# A minibinder against the helical face of a zinc ribbon domain-containing protein

A phenylalanine lay at the heart of the site, touched by both the first and third helices of a 92-residue minibinder. It belonged to the target, a zinc ribbon domain-containing protein, whose sequence here may cover only one domain.

Target: MKLKKEIGQLINCYLLVEFFRENAIPDLKDVLPEIADSVYEVEEKLEEFSEMIEEKAIEVAEKEAEGLAKMTKEERKELKYRTPRKIVMVSDEDGWKTCECPTCREELDDLDTFDYCPYCGQKLDWSELDD

Starting binder: EDIIDEVYDALENLAKKIEDGILEVLSEPPEDKKEEVLESPEFKTRIQLLKDVFEFMVVLKALRDGEDPEEAAEEFEEQFEEYVRRLRRRAQ

Structure prediction before any mutation:
């Protein structure tokens, strides 16, 4: 939880920095050329800051990936349900399609194409039924 | 963290130079023309640029400290209006 919140703060900070570089810095250079040295110093520091943010974000993502590798069977099982799985078509007779959840094998109504199995909570991918 | 402090220091120095330039612009005209300068596009543009720099500093600090950047920006807006009034008074 804290790790994901830290990534969110890094992204917000990155976007703020890039917005300032793209919008305020050009205006400062154009309108106030007499202080250009100070504007260039800020621009240089912001470039360094943006690079550091990117490095930190990669570091946090790598720690999260390590944590996932060390997760218990129960934690991995729960994450697995959130990963979309394709529905299983059991029969297709003259437009009569019988579909099942790939995880719990309960019968699903292909007319409503629920995002999540109402029986076990498995996220479902219905794309195979699209023509 | 060290680069965050360096960025903040560089922004603070930039803001001071913008402020000094505003004060120089205000001190050069004759007294009877200072009100015309205060309404000029040049003065208003310099004020807006100073506001942009200060607001970025305030929001950046809020993000660093884990505070709400939108609340920080709203509080800054109120304080900046008071700052501009003080700056206009100094021109008189």
């Amino acid at each position: 939880m804290k790790l994901k919140k830290e990534i969110g703060q890094l992204i917000n900070c990155y976007l703020l920095v890039e917005f300032f570089r793209e919008n305020a810095i050009p205006d400062l250079k154009d309108v106030l050329p007499e202080i250009a040295d100070s504007v260039y110093e800020v621009e240089e520091k912001l470039e360094e800051f943006s690079e550091m943010i990117e490095e930190k974000a990669i570091e946090v993502a790598e720690k999260e990936a390590e944590g996932l590798a060390k997760m218990t069977k129960e934690e991995r099982k729960e994450l697995k349900y959130r990963t979309p799985r394709k529905i299983v078509m059991v029969s297709d007779e003259d437009g009569w399609k019988t579909c099942e959840c790939p995880t719990c094998r309960e019968e699903l109504d292909d007319l409503d194409t629920f995002d999540y199995c109402p029986y076990c909570g498995q996220k479902l991918d219905w794309s195979e039924l699209d023509d | 963290e060290d680069i965050i402090d360096e960025v903040y220091d560089a922004l603070e120095n930039l803001a001071k130079k913008i402020e000094d330039g505003i004060l120089e612009v205000l001190s050069e005209p004759p007294e009877d023309k200072k009100e015309e300068v205060l309404e000029s596009p040049e003065f208003k543009t310099r004020i807006q640029l100073l506001k942009d720099v200060f607001e970025f500093m305030v929001v950046l600090k809020a993000l660093r400290d884990g505070e709400d950047p939108e609340e920080a920006a709203e509080e800054f807006e109120e304080q900046f209006e008071e700052y501009v009034r003080r700056l206009r008074r100094r021109a008189q």

Nothing was measured: the structures were computed, and the effect of each edit was inferred from the modelled interface. Each mutant was built on the running best and compared with it, and all edits were to the binder.

## The nonpolar faces of helices 1 and 3

As for p.Leu14Tyr, the binder was predicted to bind far worse. Leu14, in helix 1, had nestled against target Ile35, Ser38, Val39 and Val42. The mutant could not be placed reliably, perhaps because this mostly nonpolar patch did not suit a large ring bearing a hydroxyl.

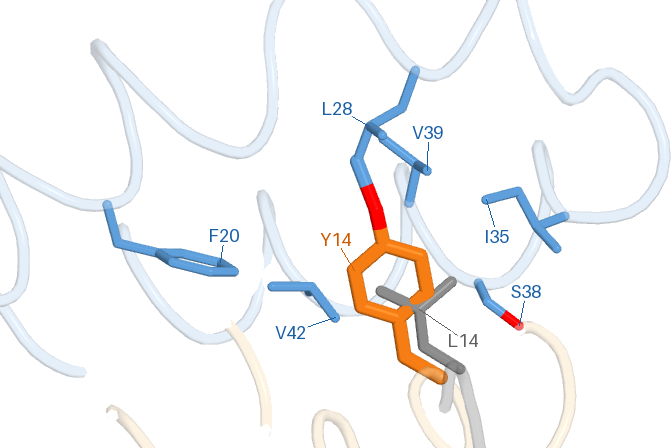
The p.Leu14Tyr edit near target Ile35, Ser38, Val39 and Val42, with the old side chain gray, the new one orange and target residues blue. The close-ups each come from a single predicted structure, whose polar contacts are dashed; a bond that most other predictions lack is treated as absent in the text.

The p.Val7Leu + p.Ala10Pro + p.Leu49Phe + p.Val53Ile mutant's predicted affinity fell sharply. Binder Val7 had touched target Lys45, Leu46 and Phe49, and binder Ala10 had met target Glu41 and Val42. No dependable pose emerged. Proline disrupts helices, but three enlarged side chains arrived with it, so the cause stayed open.

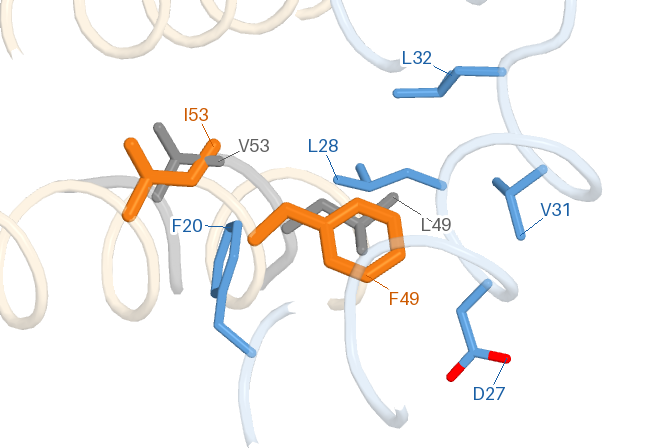
The p.Leu49Phe and p.Val53Ile edits near target Phe20, Leu28, Val31 and Leu32.

For p.Val53Glu, computed affinity declined steeply. Val53, in helix 3, had only grazed target Phe20 and Leu28, yet the mutant's placement became uncertain. A carboxylate among such greasy neighbours would probably give up water without finding a partner.

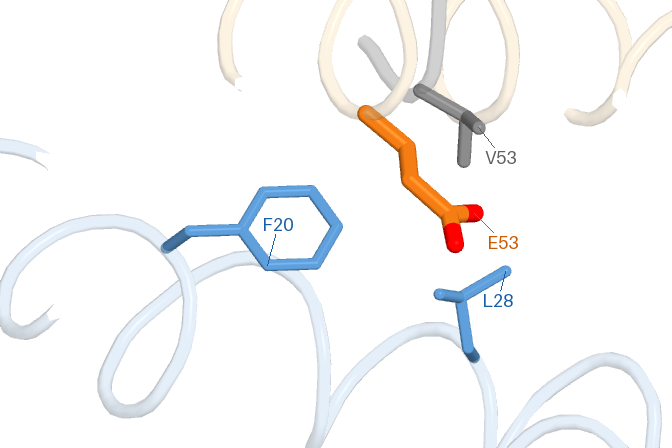
The p.Val53Glu edit, laid onto the earlier pose, beside target Phe20 and Leu28.

## The polar rim and the target's phenylalanines

When p.Lys17Arg was introduced, the predicted verdict was improvement. Binder Lys17 had leaned on target Ser38 and hydrogen-bonded to it. Arginine kept that bond, bonded to the backbone of target Glu34, rested on Ile35 and formed a salt bridge with Asp37. Its broad, charged tip plausibly suited this acidic rim, and the mutant became the running best.

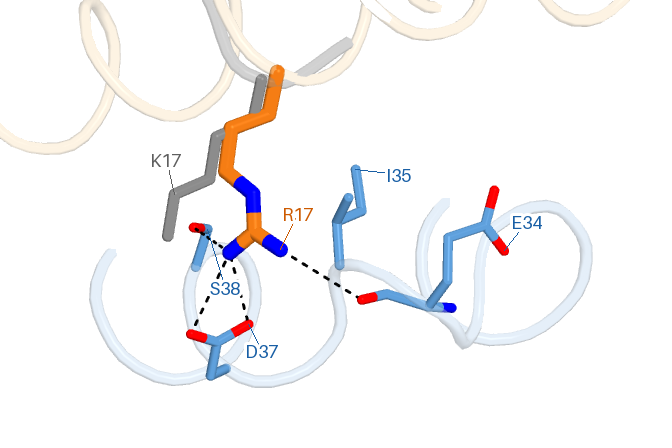
The p.Lys17Arg edit with target Glu34, Ile35, Asp37 and Ser38.

The outcome of p.Phe56Tyr was a large predicted loss of binding. Binder Phe56 had sat among target Leu16, Val17, Phe20 and Leu46. Adding just a hydroxyl left no trustworthy pose, suggesting that this pocket offered it neither room nor a hydrogen-bond partner.

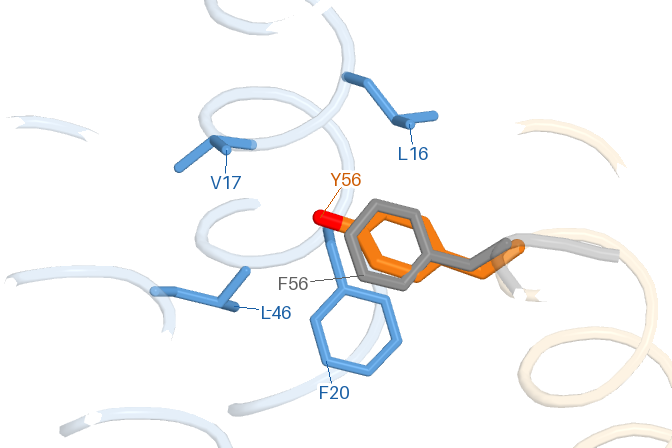
The p.Phe56Tyr edit among target Leu16, Val17, Phe20 and Leu46.

With p.Ile3Leu, the binder ended up binding worse in the model. Both side chains, near the start of helix 1, touched target Glu48, Phe49 and Met52. Binder Val7, however, lost target Leu46, while binder Arg17 settled against target Ser38. The different branching may have nudged the helix.

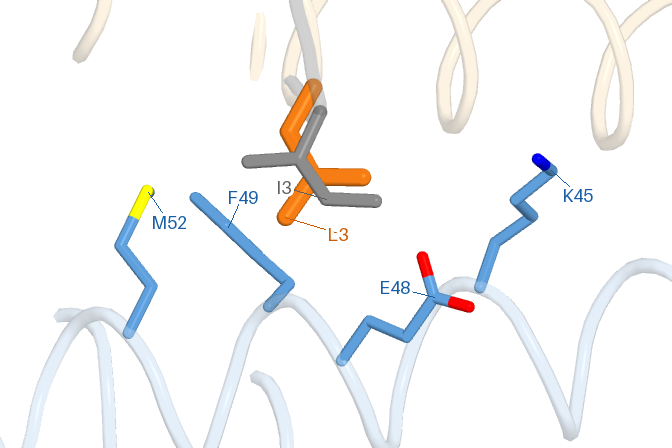
The p.Ile3Leu edit beside target Lys45, Glu48, Phe49 and Met52.

The p.Arg17Lys + p.Leu60Phe mutant's expected affinity decreased. The lysine lacked arginine's links to target Glu34 and Asp37. Binder Phe60 reached beyond target Phe49 to Val17 and Leu46, but binder Val7 lost target Leu46 and Phe49, and binder Leu11 lost target Phe20. The ring may have displaced helix 1, though either edit could have been responsible.

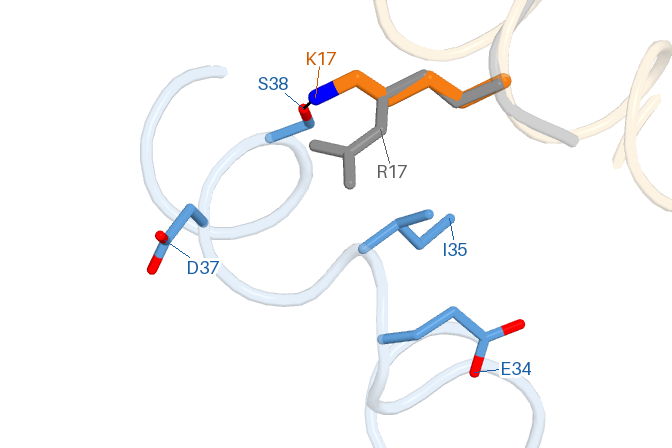
The p.Arg17Lys edit near target Glu34, Ile35, Asp37 and Ser38.

## Along the core of the interface

For p.Ala10Val + p.Leu14Gln + p.Ile18Val + p.Val53Thr, predicted affinity dropped heavily. Binder Ile18 had rested on target Leu28 and Leu32, and binder Val53 on target Phe20. The edits shortened the former, made positions 14 and 53 polar and enlarged position 10. With no reliable pose, their effects could not be separated.

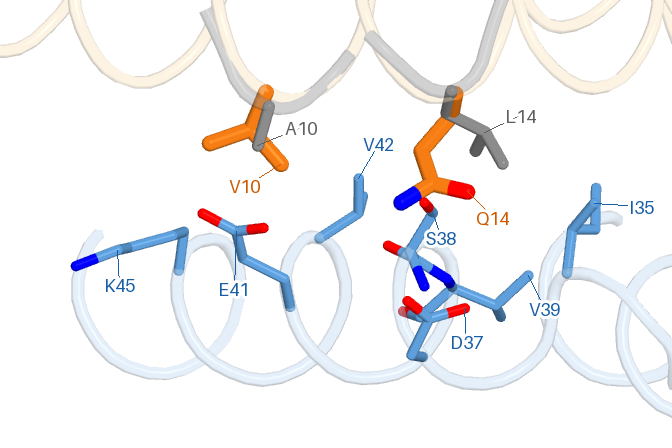
The p.Leu14Gln and p.Ala10Val edits, laid onto the earlier pose, near target Ser38, Val39, Glu41 and Val42.

Once p.Glu1Arg + p.Ile18Leu + p.Leu60Lys + p.Leu63Glu was introduced, the computed verdict was severe impairment. Binder Glu1 had merely brushed target Met52, whereas binder Leu60 and Leu63 had covered target Phe49 and Cys13, respectively. Charging those leucine positions was a plausible but unproven reason why no convincing complex formed.

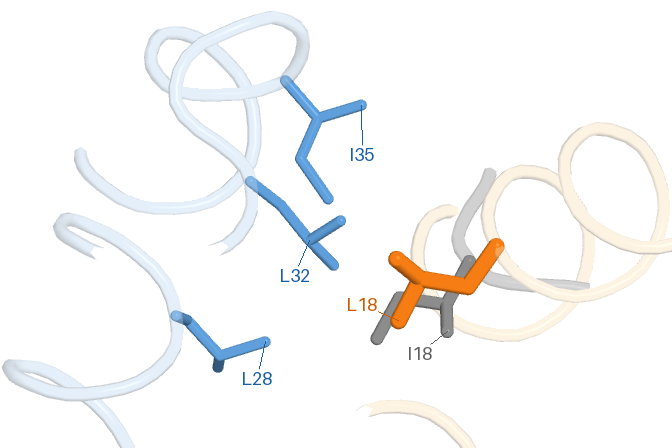
The p.Ile18Leu edit, laid onto the earlier pose, near target Leu28, Leu32 and Ile35.

The outcome of p.Leu49Asn + p.Leu63Arg was a major loss of predicted binding. Binder Leu49 had lain across target Asp27, Leu28, Val31 and Leu32, and binder Leu63 against target Cys13. The mutant had no credible placement, probably because nonpolar packing was removed from one or both of these spots on helix 3.

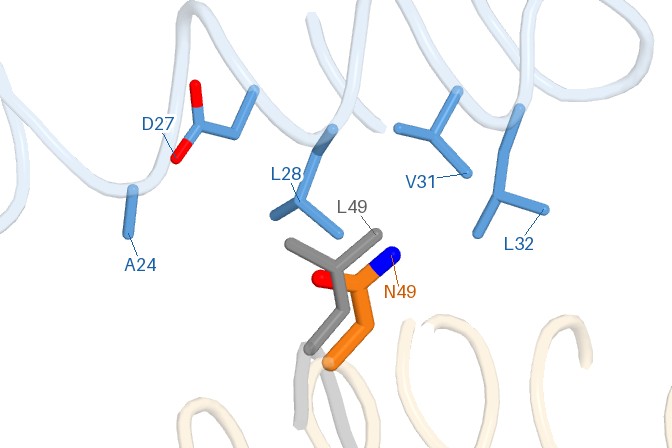
The p.Leu49Asn edit near target Asp27, Leu28, Val31 and Leu32.

As for p.Glu1Val + p.Glu6Lys + p.Ala10Val + p.Leu14Tyr, the binder was expected to bind much worse. Binder Glu6 had formed a salt bridge with target Lys45, which a lysine would repel. The pose was again uncertain, but tyrosine at position 14 had done that alone, so little could be learned about the other edits.

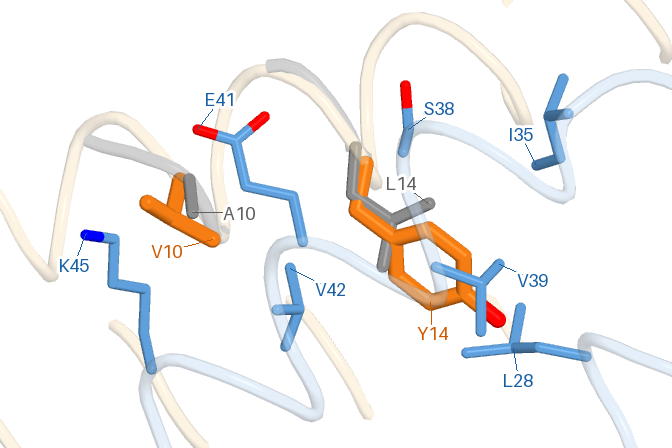
The p.Leu14Tyr and p.Ala10Val edits, laid onto the earlier pose, near target Ile35, Val39, Glu41 and Val42.

## The ends of helix 1 and the outer surface

The p.Glu6Gln + p.Lys34Arg + p.Lys51Arg + p.Glu55Arg mutant's modelled affinity increased. Binder Glu6 had paired with target Lys45 but also sat near the like-charged target Glu48. Glutamine hydrogen-bonded to Lys45 without that repulsion. The new arginines made no lasting target contact, although they too made the binder less negative, which could suit an acidic target. All four edits entered the running best.

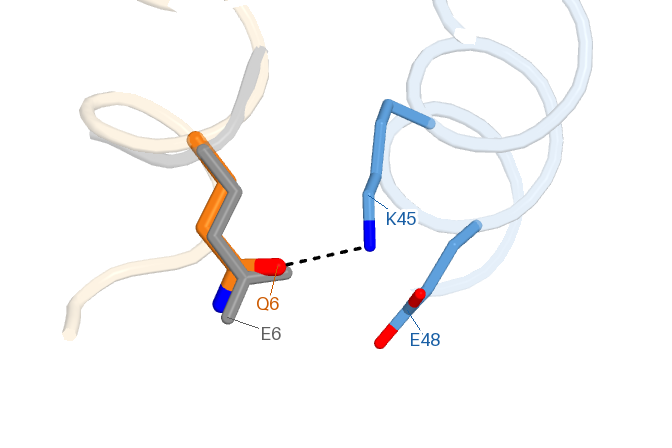
The p.Glu6Gln edit beside target Lys45 and Glu48.

For p.Ile3Leu + p.Arg46Lys, predicted affinity declined. Binder Leu3 kept isoleucine's partners. Binder Lys46 still touched target Leu32 but lacked arginine's salt bridge to target Glu34, and binder Leu14 traded target Val39 for Ile35. Leucine at position 3 had already been unfavorable alone, so the cost of the missing bridge was unclear.

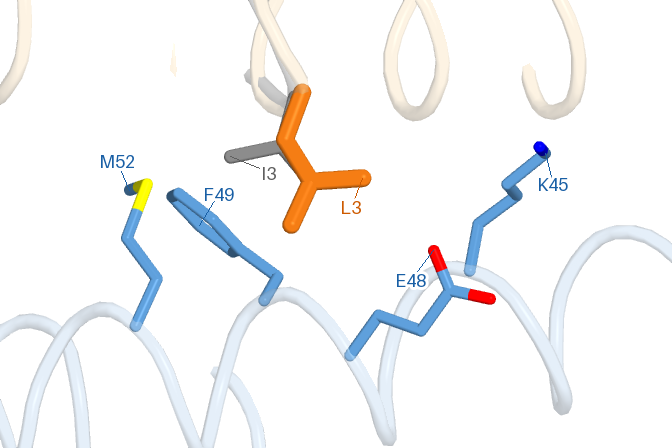
The p.Ile3Leu edit with target Lys45, Glu48, Phe49 and Met52.

When p.Asp5Glu + p.Gln6Glu + p.Gly21Val + p.Thr45Glu was introduced, the modelled verdict was heavy impairment. Binder Glu6 regained both its bridge to target Lys45 and its proximity to target Glu48. On the binder, Glu5 stayed clear of the target, Val21 skimmed target Leu32, Glu34 and Ile35, and Glu45 retained threonine's contact with target Val31. Binder Ala10 lost target Glu41, and binder Arg46 its bridge to target Glu34. Added negative charge may have contributed, but no edit was isolated.

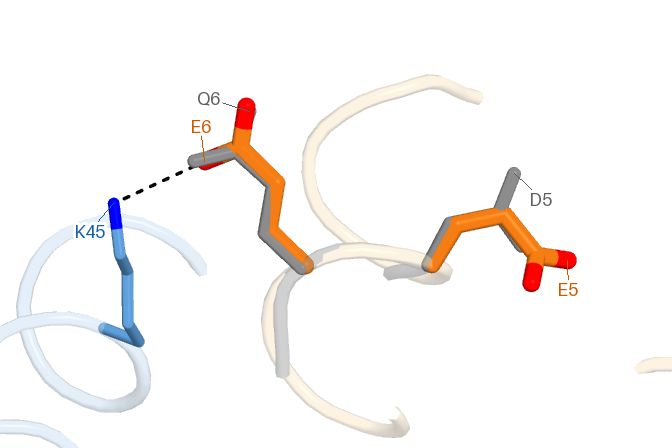
The p.Gln6Glu and p.Asp5Glu edits near target Lys45.

The outcome of p.Ile4Gly + p.Arg17Lys was a predicted gain in binding. Glycine nearly gave up binder Ile4's contact with target Phe49, which binder Arg64 now touched. Binder Lys17 kept target Ile35 and Ser38 but lost the bridge to Asp37. Since arginine had earlier beaten lysine, the glycine may have helped by making room, though it was never tried alone. Both edits joined the running best.

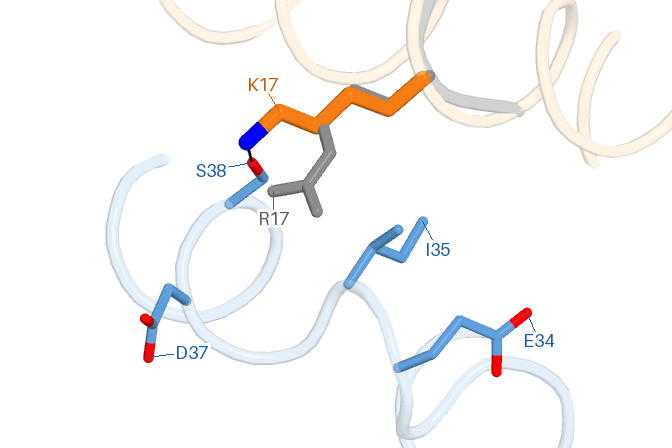
The p.Arg17Lys edit beside target Glu34, Ile35, Asp37 and Ser38.

With p.Lys44Arg + p.Ile47Val, the binder was predicted to bind about as well as before. Neither helix 3 position made steady contact with the target, before or after, which fitted the outcome. The edits were not kept.

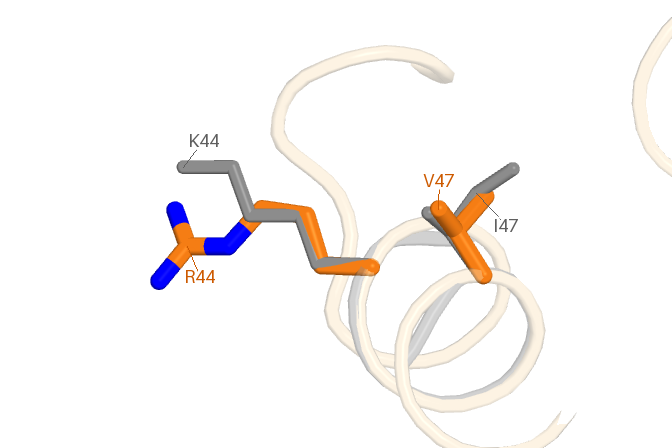
The p.Lys44Arg and p.Ile47Val edits, with no target residue close enough to be drawn.

The p.Ile3Tyr mutant's computed affinity decreased. Binder Ile3 had touched target Lys45, Glu48, Phe49 and Met52, but tyrosine kept only the last two, and binder Val53 lost target Phe20. As with leucine, the shape seemed to fit less well than isoleucine's.

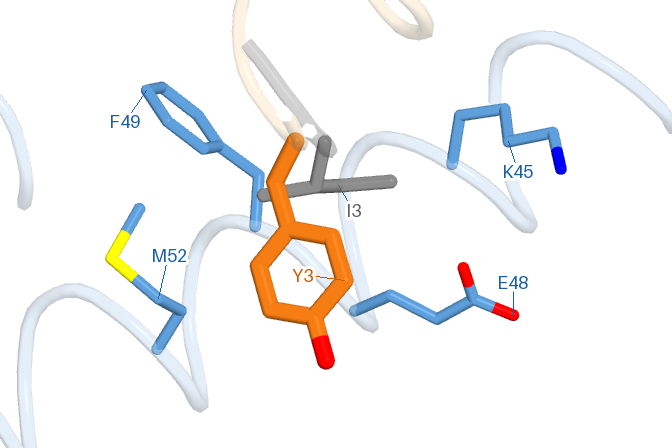
The p.Ile3Tyr edit beside target Lys45, Glu48, Phe49 and Met52.

## The whole interface

The best design carried p.Ile4Gly + p.Glu6Gln + p.Lys34Arg + p.Lys51Arg + p.Glu55Arg, with position 17 back at lysine. Its interface was modelled with confidence, and its predicted binding was far better than the starting binder's.

Final binder: EDIGDQVYDALENLAKKIEDGILEVLSEPPEDKREEVLESPEFKTRIQLLRDVFRFMVVLKALRDGEDPEEAAEEFEEQFEEYVRRLRRRAQ

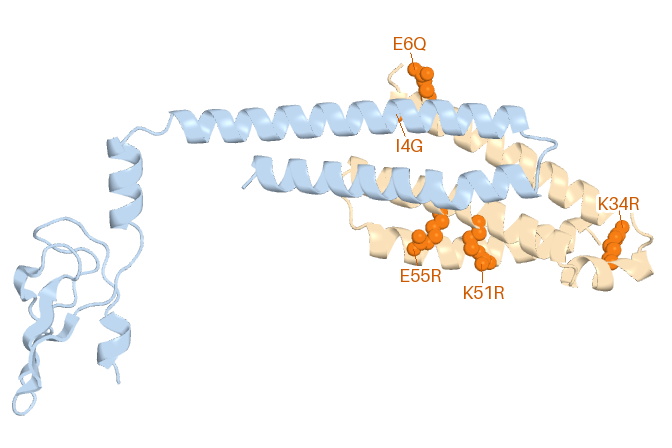
The final complex, with the target pale blue, the binder pale orange and side chains that differ from the start as orange spheres.

The predictions favored a closely fitted nonpolar core. On the binder, that meant isoleucine at position 3 against target Phe49 and Met52, leucine at 14 against target Val39 and Val42, valine at 53 against target Phe20, and phenylalanine at 56 in the pocket beside it. Binder Val7, Ala10, Leu11, Ile18, Leu49, Leu60 and Leu63 extended this surface, though none was tested alone.

At the rim, the favored designs had a neutral glutamine at binder position 6 near target Lys45 and Glu48, a long basic side chain at 17 bonding to target Ser38, and Arg46 paired with target Glu34. Glycine at position 4 was favored only in combination.

The predictions most clearly disfavored tyrosine at binder positions 14 and 56 and glutamate at 53, followed by leucine or tyrosine at 3. Combined edits also cautioned against polar replacements in the core, proline within helix 1 and added negative charge facing the target.